The starting design was a 121-residue nanobody (VHH), modelled against an AlpA family phage regulatory protein from Pseudomonadota. All structures and binding effects described here were predicted by computation, and none was measured.

Target sequence: MQTAPQSSEQSNSPPIPIKALRIKDVLEKTGLSRTHTYRLIERGDHPKPIQLSERVFLWDEADIDEWLIAKFKEAR

Starting nanobody: QVQLVESGGGLVQAGGSLRLSCAASGFTFNVLGMYWYRQAPGKEREWVAAIRLRTKKIRYADSVKGRFTISRDNAKNTVYLQMNSLKPEDTAVYYCNVALKNRSGELYDYWGQGTQVTVSA

Computed backbone of the complex, before any changes:
């Protein structure tokens, strides 16, 4: 199997680390209200958090990024 | 570096079908989505279809729903656009687009060169 010609810097790069977001960080990133965000989650139209404990919910930043980018691209 | 090569365009009669391919290379771990756009002469480029690679969600523009299908071959790192029931208004250059996030958190777009689709009446 041939190695990619450029040092394969992207293929040899370690994965981007997971970055967890709390609701405040999600809202800041998306520009949406808490109420609207949870309404979208309820409809299946927004990334769901994991529940780490009774009061702690975390989002994967990459999921939020994917969602937000897709919204802008799909709007034309 | 990400490189995108579209293929599969051509001339087809209305009602016909074509399958477009976008072969991606240049290895990225955090490709967030692959998109098909099209641009007819004298018009702005418009979004056609999307596949979100992390969540695997698929979306289509209203004008192509039910006629076009986006899919991905993970083994070949290739995305397809199956276009059925083609209409003259589908005539355009079709572009593959990839969104990714680098290690510094910066968002980048990469575009292919495009493939011409011409649908005759």
């Amino acid at each position: 199997m041939q190695t990619a010609p450029q040092s394969s810097e992207q293929s040899n790069s370690p994965p981007i680390p997971i970055k967890a977001l709390r609701i405040k960080d999600v809202l800041e990133k998306t520009g949406l209200s808490r109420t609207h965000t949870y309404r979208l989650i309820e409809r299946g139209d927004h990334p769901k958090p994991i529940q780490l404990s009774e009061r702690v919910f975390l989002w994967d930043e990459a999921d939020i990024d994917e969602w937000l980018i897709a919204k802008f691209k799909e709007a034309r | 570096q990400v490189q995108l090569v579209e293929s599969g365009g051509g001339l087809v009669q209305a009602g016909g079908s074509l399958r477009l391919s976008c072969a991606a290379s240049g290895f990225t771990f955090n490709v967030l989505g692959m998109y098909w756009y099209r641009q007819a002469p004298g018009k702005e480029r418009e979004w056609v279809a999307a596949i979100r690679l992390r969540t695997k969600k698929i979306r289509y523009a209203d004008s192509v729903k039910g006629r076009f299908t986006i899919s991905r071959d993970n083994a070949k790192n290739t995305v397809y656009l199956q276009m059925n029931s083609l209409k003259p208004e589908d005539t355009a250059v079709y572009y593959c687009n990839v969104a990714l996030k680098n290690r510094s958190g910066e968002l980048y777009d990469y575009w292919g060169q495009g493939t011409q689709v011409t649908v005759s009446a």

Residues are numbered sequentially along each chain, without an antibody numbering scheme. The nanobody lay along the target helix running from Glu61 to Glu74. In CDR2, Arg54 formed salt bridges with target Asp60 and Asp63, Arg52 paired with target Glu74, and the backbone of residues 53 to 55 hydrogen-bonded to target Glu66. In CDR3, Lys101 paired with target Glu61 and Asp65, while Asn97 and Asp109 held target Lys73. CDR1 set Leu32 against the helix and brushed the target's N-terminal loop.

The binder bearing p.Asp109Glu was predicted to stick to the target about as well as the starting design. The longer acid in CDR3 kept the salt bridge to target Lys73, and the residue also reached target Met1 and Gln2. Chain ends are often mobile, which may be why these additions counted for little. The starting design remained the current lead.

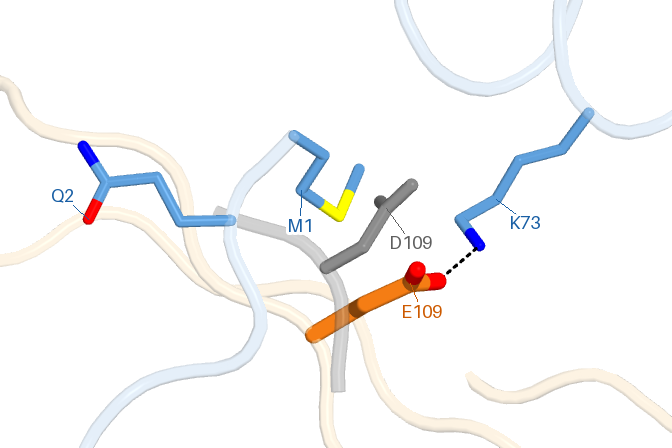
The p.Asp109Glu site, with the old side chain in gray, the new one in orange, and target Met1, Gln2 and Lys73 in blue. Each close-up shows one of several predicted models, with close polar atoms joined by dashes; the text counts only contacts that most of the models share.

The replacement p.Asn30Glu yielded a binder expected to grip more firmly than the current lead. This CDR1 residue rested on target Ile16 both before and after. Elsewhere, binder Lys101 was no longer close to target Lys29, so relief of repulsion between two positive charges may have contributed, although the contacts at position 30 itself offered no explanation. This mutant became the current lead.

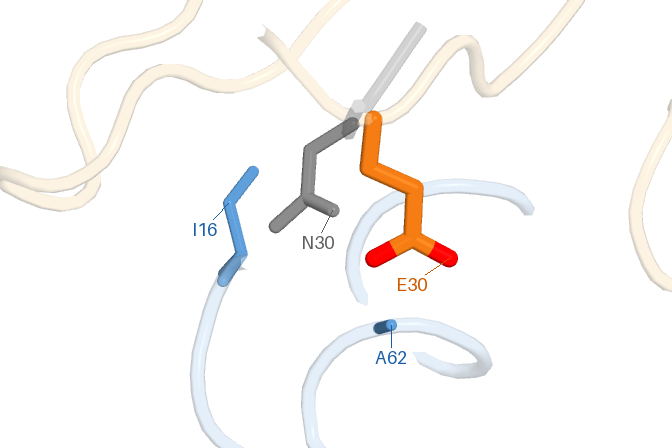
The p.Asn30Glu site with target Ile16 and Ala62.

For the p.Asn97Asp mutant, the computed affinity held steady. In CDR3, a hydrogen bond to target Lys73 became a salt bridge. That lysine already had binder Asp109 as a partner, and a second acid may have gained no more than it cost to strip of water. Asn97 was retained.

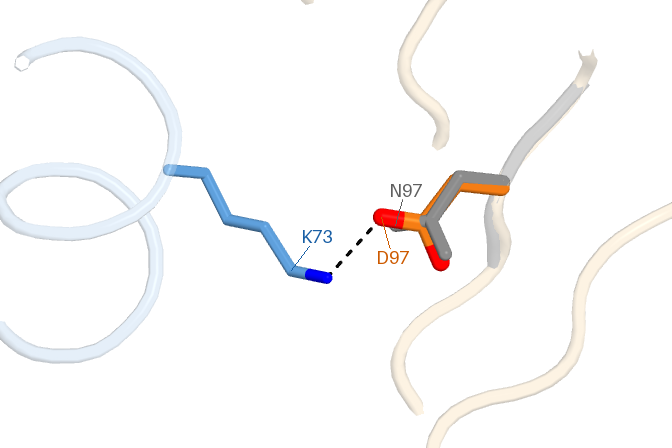
The p.Asn97Asp site with target Lys73, the old binder laid onto the new pose.

With p.Arg54Ile, the binder was predicted to stick less well than the current lead. Isoleucine preserved the packing on target Ala62 and Glu66 and the backbone hydrogen bond to Glu66, but a hydrocarbon side chain could not replace the salt bridges to target Asp60 and Asp63. Their loss was the likely cause, and the replacement was dropped.

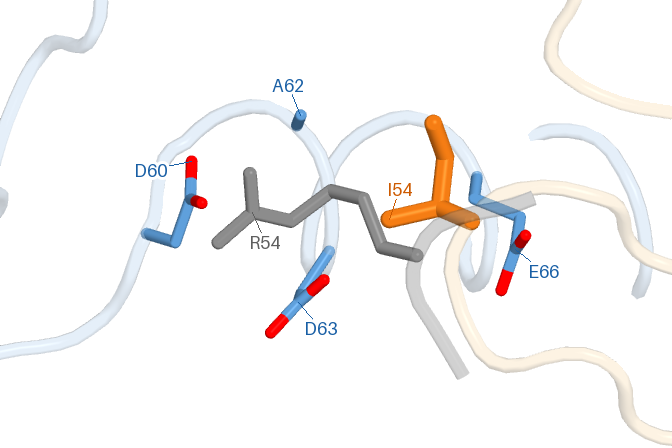
The p.Arg54Ile site with target Asp60, Ala62, Asp63 and Glu66.

At the same position, p.Arg54His gave a weaker modelled grip than the current lead. Histidine touched target Ala62 and hydrogen-bonded to Asp63, but formed neither salt bridge. Being shorter than arginine and mostly uncharged at neutral pH, it appeared a poor substitute at this acidic patch, so Arg54 stayed.

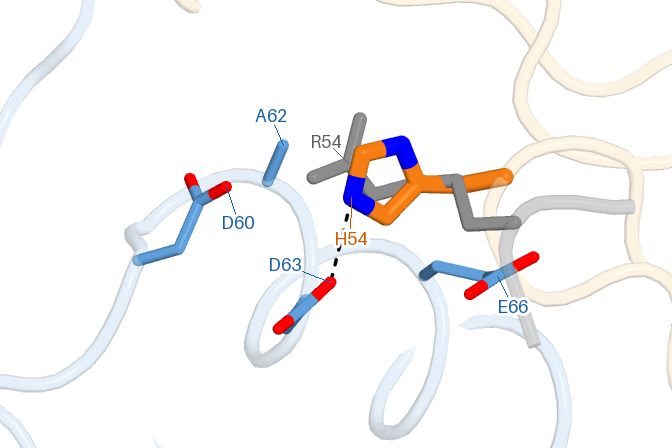
The p.Arg54His site with target Asp60, Ala62, Asp63 and Glu66.

Predicted affinity was essentially unchanged for p.Asn102Asp. Both asparagine and aspartate only grazed target Ile16, so the new charge at this edge of CDR3 had no evident partner. The neighbouring binder Lys101 picked up a contact with Ile16, without apparent benefit, and the replacement was not kept.

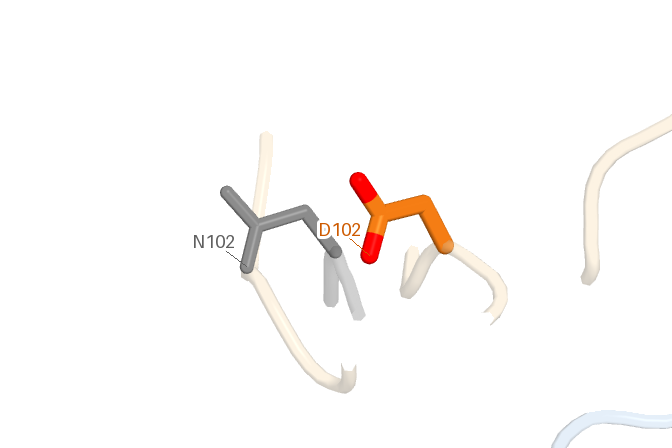
The p.Asn102Asp site, with the old binder laid onto the new pose.

The binder carrying p.Arg103Asp was expected to stick worse than the current lead. The long CDR3 arginine had lain against target Pro14, whereas the short aspartate scarcely reached Pro14 and Pro15. Lost packing may have been responsible, though the charge was reversed too and the two effects could not be separated. Arg103 was retained.

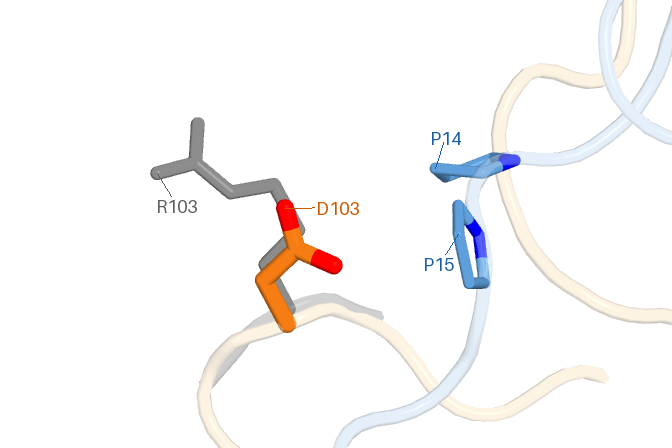
The p.Arg103Asp site with target Pro14 and Pro15, the old binder laid onto the new pose.

The replacement p.Thr55Ala produced a binder predicted to grip far more firmly than the current lead. Threonine had packed against target Glu66 and hydrogen-bonded to it through both side chain and backbone, and alanine kept only the backbone bond. The pose shifted, bringing binder Ala99 onto target Ile69 and binder Lys101 onto target Ile16, while some packing on target Ala70 and Asp65 was lost. Perhaps the smaller side chain let the nanobody settle more comfortably, which would make a hydrogen bond worth giving up. The mutant became the current lead, now p.Asn30Glu/p.Thr55Ala.

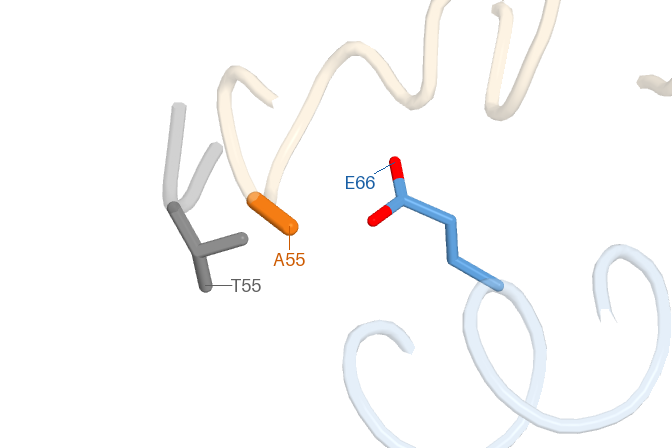
The p.Thr55Ala site with target Glu66.

For p.Leu32Tyr, the computed affinity declined sharply. This CDR1 leucine had rested against target Asp65 and Glu66. The mutant could not be placed reliably on the target, so its contacts were unknown, but a bulky, rigid ring may have been too much for the space beside the helix. Leu32 stayed.

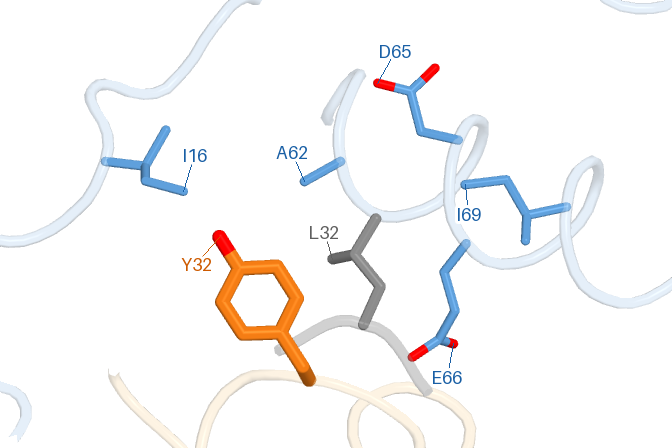
The p.Leu32Tyr mutant laid onto the earlier pose, with target Ile16, Ala62, Asp65, Glu66 and Ile69.

The binder bearing p.Gly33Ser was modelled as sticking about as well as the current lead. Glycine had made no consistent contact from this CDR1 position, and serine just brushed target Ile69. As the pose moved, binder Tyr35 gained a hydrogen bond and packing with target Glu74, while binder Tyr37 lost its bond to the backbone of target Lys73 and binder Ala50 left Glu74. The changes seemed to cancel, and Gly33 was kept.

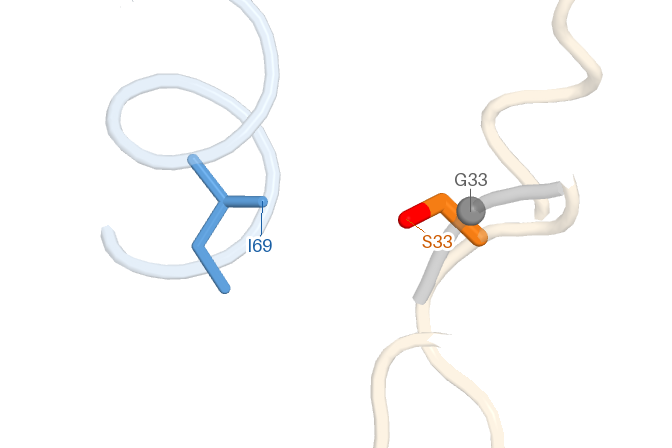
The p.Gly33Ser site with target Ile69.

The replacement p.Arg54Thr yielded a far weaker predicted grip than the current lead. No dependable binding arrangement emerged for the mutant. Short, neutral threonine could not reproduce arginine's salt bridges to target Asp60 and Asp63, which suggested that these helped to position CDR2. The current lead stood.

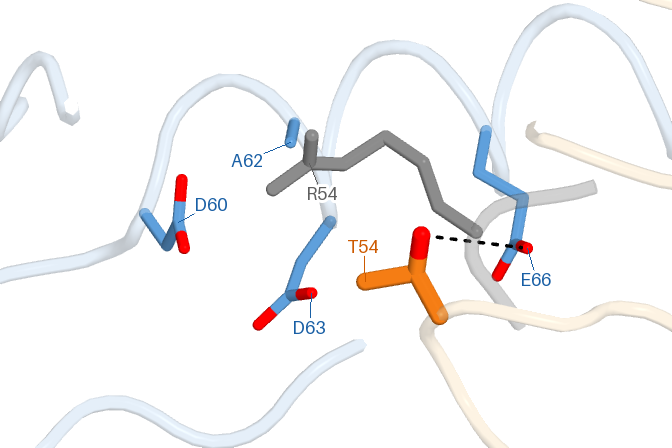
The p.Arg54Thr site with target Asp60, Ala62, Asp63 and Glu66.

For the p.Val31Pro mutant, the predicted affinity improved. Neither valine nor proline made a lasting contact with the target, but the pose shifted and binder Phe29 came to lie on target Pro15, Ile16 and Pro17. In exchange, binder Glu30, Leu32 and Arg103 gave up packing on target Ile16, Asp65 and Pro14, respectively. Proline restricts the backbone, and it may have shaped CDR1 so that the phenylalanine ring met this nonpolar stretch. The current lead became p.Asn30Glu/p.Val31Pro/p.Thr55Ala.

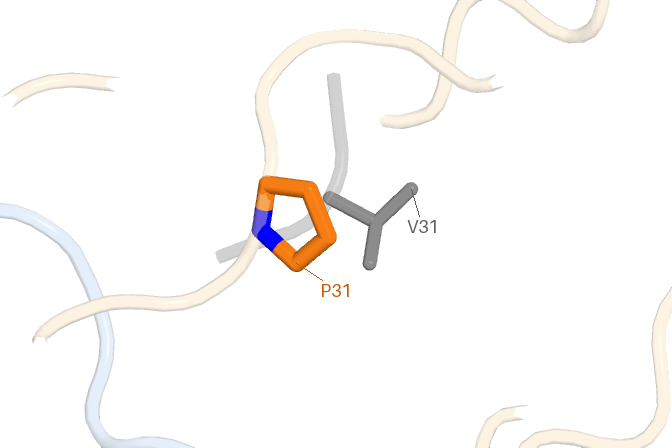
The p.Val31Pro site in the binder.

With p.Arg54Gly, the binder was expected to stick far worse than the current lead. Arginine had supplied both the salt bridges to target Asp60 and Asp63 and packing against Ala62, Asp63 and Glu66. Glycine had no side chain for either job and may also have loosened the loop, although the modelled complex was too uncertain to show this. The replacement was discarded.

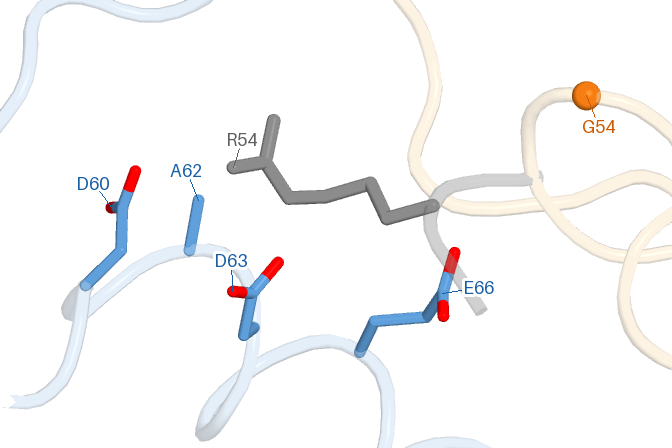
The p.Arg54Gly mutant laid onto the earlier pose, with target Asp60, Ala62, Asp63 and Glu66.

The replacement p.Lys101Gly gave a binder computed to grip much less firmly. The CDR3 lysine had lain against target Ile16 and paired its charge with target Glu61 and Asp65, whereas glycine had no stable contact. CDR1 also lost some of its hold on the target's N-terminal loop, including hydrogen bonds from the backbones of binder Phe27 and Glu30 to target Ser13 and Pro14. The lysine therefore seemed to support binding to both helix and loop, and it was retained.

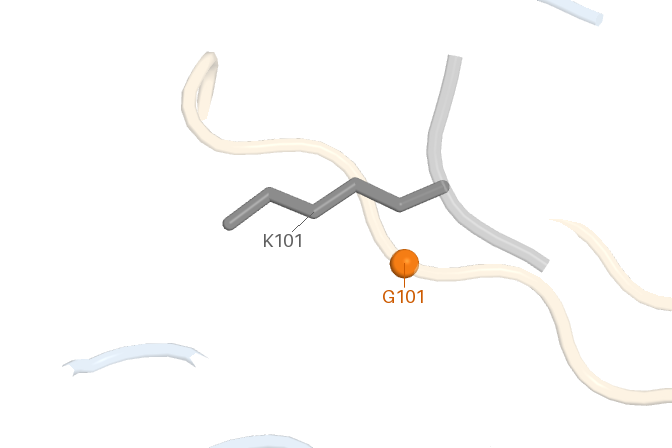
The p.Lys101Gly site, with the old binder laid onto the new pose.

For p.Leu32Ser, the modelled affinity fell steeply. In the current lead, leucine sat among target Ile16, Ala62 and Glu66, but serine reached only Glu66. The pose shifted, binder Phe29 left target Pro15 and Pro17, and binder Lys101 again approached the like charge of target Lys29. Together with the tyrosine result, this pointed to a need for a medium-sized nonpolar side chain, and Leu32 stayed.

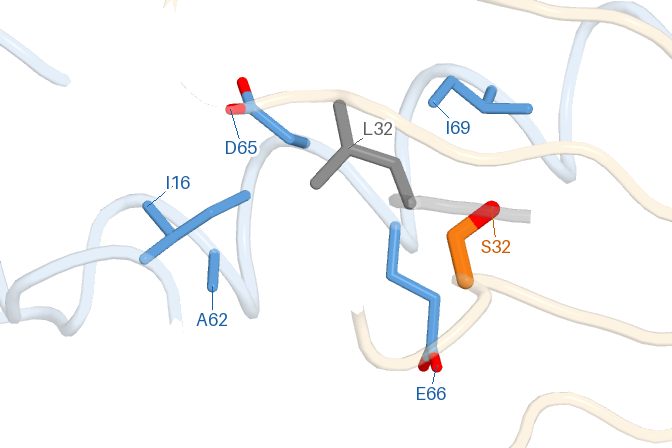
The p.Leu32Ser site with target Ile16, Ala62, Asp65, Glu66 and Ile69.

When p.Asp109Glu was made again, this time on the current lead, the binder was predicted to stick about as well as that lead. Either acid formed the salt bridge to target Lys73, whose flexible side chain could presumably accommodate the difference in length. Asp109 was kept.

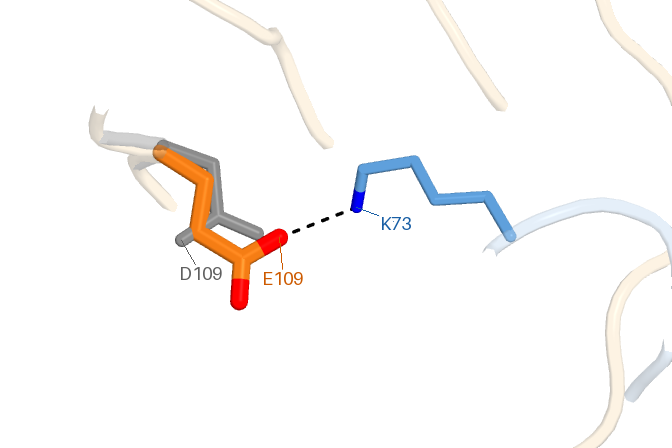
The p.Asp109Glu site with target Lys73.

The replacement p.Leu107Ile yielded a binder expected to grip about as firmly as the current lead. Both isomers lay against target Asp65 and Ile69, so this CDR3 position appeared indifferent to where the side chain branched. Elsewhere, binder Leu32 gained packing on the same target residues and binder Phe27 lost its bond to target Ser13. The replacement was not carried forward.

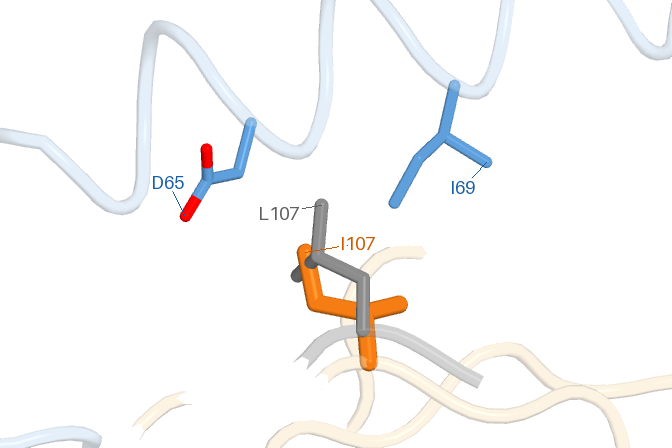
The p.Leu107Ile site with target Asp65 and Ile69.

For the p.Asn97Ser mutant, the computed affinity stayed level. Serine's hydroxyl took over the hydrogen bond to target Lys73, with some packing gained and some lost elsewhere. As with aspartate earlier, a small polar partner for the lysine seemed sufficient, and the current lead was unchanged.

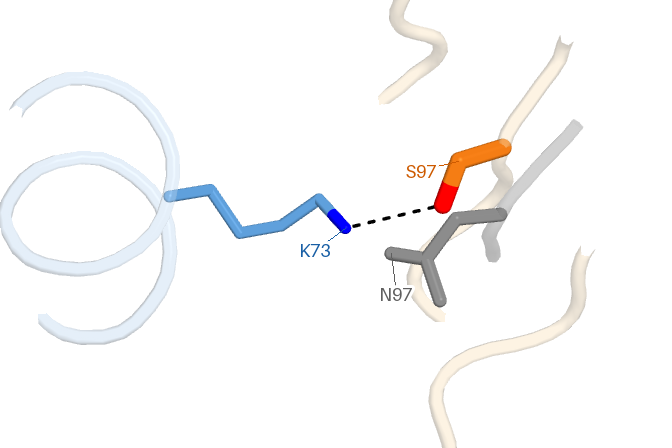
The p.Asn97Ser site with target Lys73.

The binder bearing p.Arg54Tyr was predicted to stick far worse than the current lead, and its position on the target could not be established. Tyrosine offered bulk and a hydroxyl, but no positive charge for target Asp60 and Asp63. That lack, shared by every substitute tried here, was the simplest explanation, and Arg54 remained.

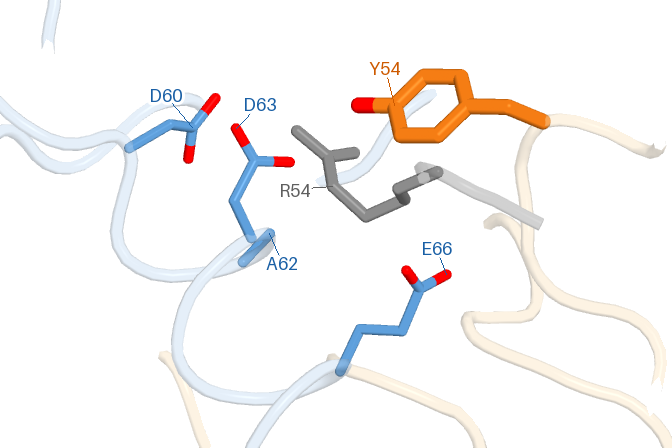
The p.Arg54Tyr mutant laid onto the earlier pose, with target Asp60, Ala62, Asp63 and Glu66.

The best design overall was p.Asn30Glu/p.Val31Pro/p.Thr55Ala. It was predicted to bind far better than the starting nanobody, and its interface was modelled with confidence.

Final nanobody: QVQLVESGGGLVQAGGSLRLSCAASGFTFEPLGMYWYRQAPGKEREWVAAIRLRAKKIRYADSVKGRFTISRDNAKNTVYLQMNSLKPEDTAVYYCNVALKNRSGELYDYWGQGTQVTVSA

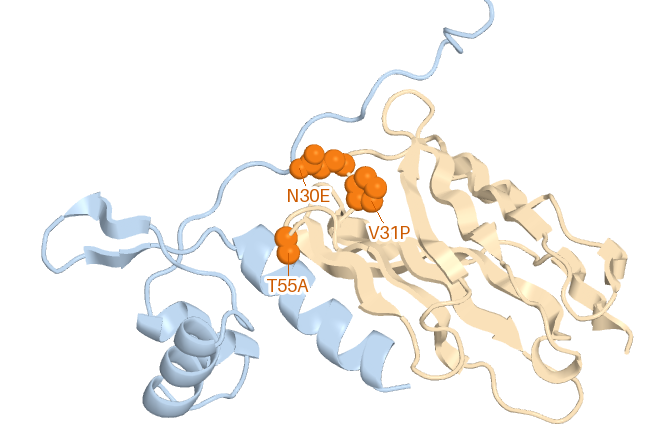
The whole final complex, with the target in pale blue, the binder in pale orange, and the side chains of p.Asn30Glu/p.Val31Pro/p.Thr55Ala as orange spheres.

The predictions favored a binder that met the acidic start of the target helix with long, positive side chains: Arg54 for target Asp60 and Asp63, and Lys101 for target Glu61 and Asp65. They also favored leucine at binder position 32, between the target's helix and loop, and a small alanine at 55, with the CDR2 backbone still bonded to target Glu66. In CDR1 they preferred glutamate at 30 and proline at 31, the latter apparently presenting Phe29 to the target's Pro15 to Pro17 stretch. There was more latitude around target Lys73, where either acid served at binder position 109 and several small polar residues served at 97, and over target Ile69, where leucine or isoleucine served at 107. The changes to avoid, by these predictions, were removing the long positive side chain at 54 or 101, putting a bulky aromatic or small polar residue at 32, and exchanging Arg103 for a short acid.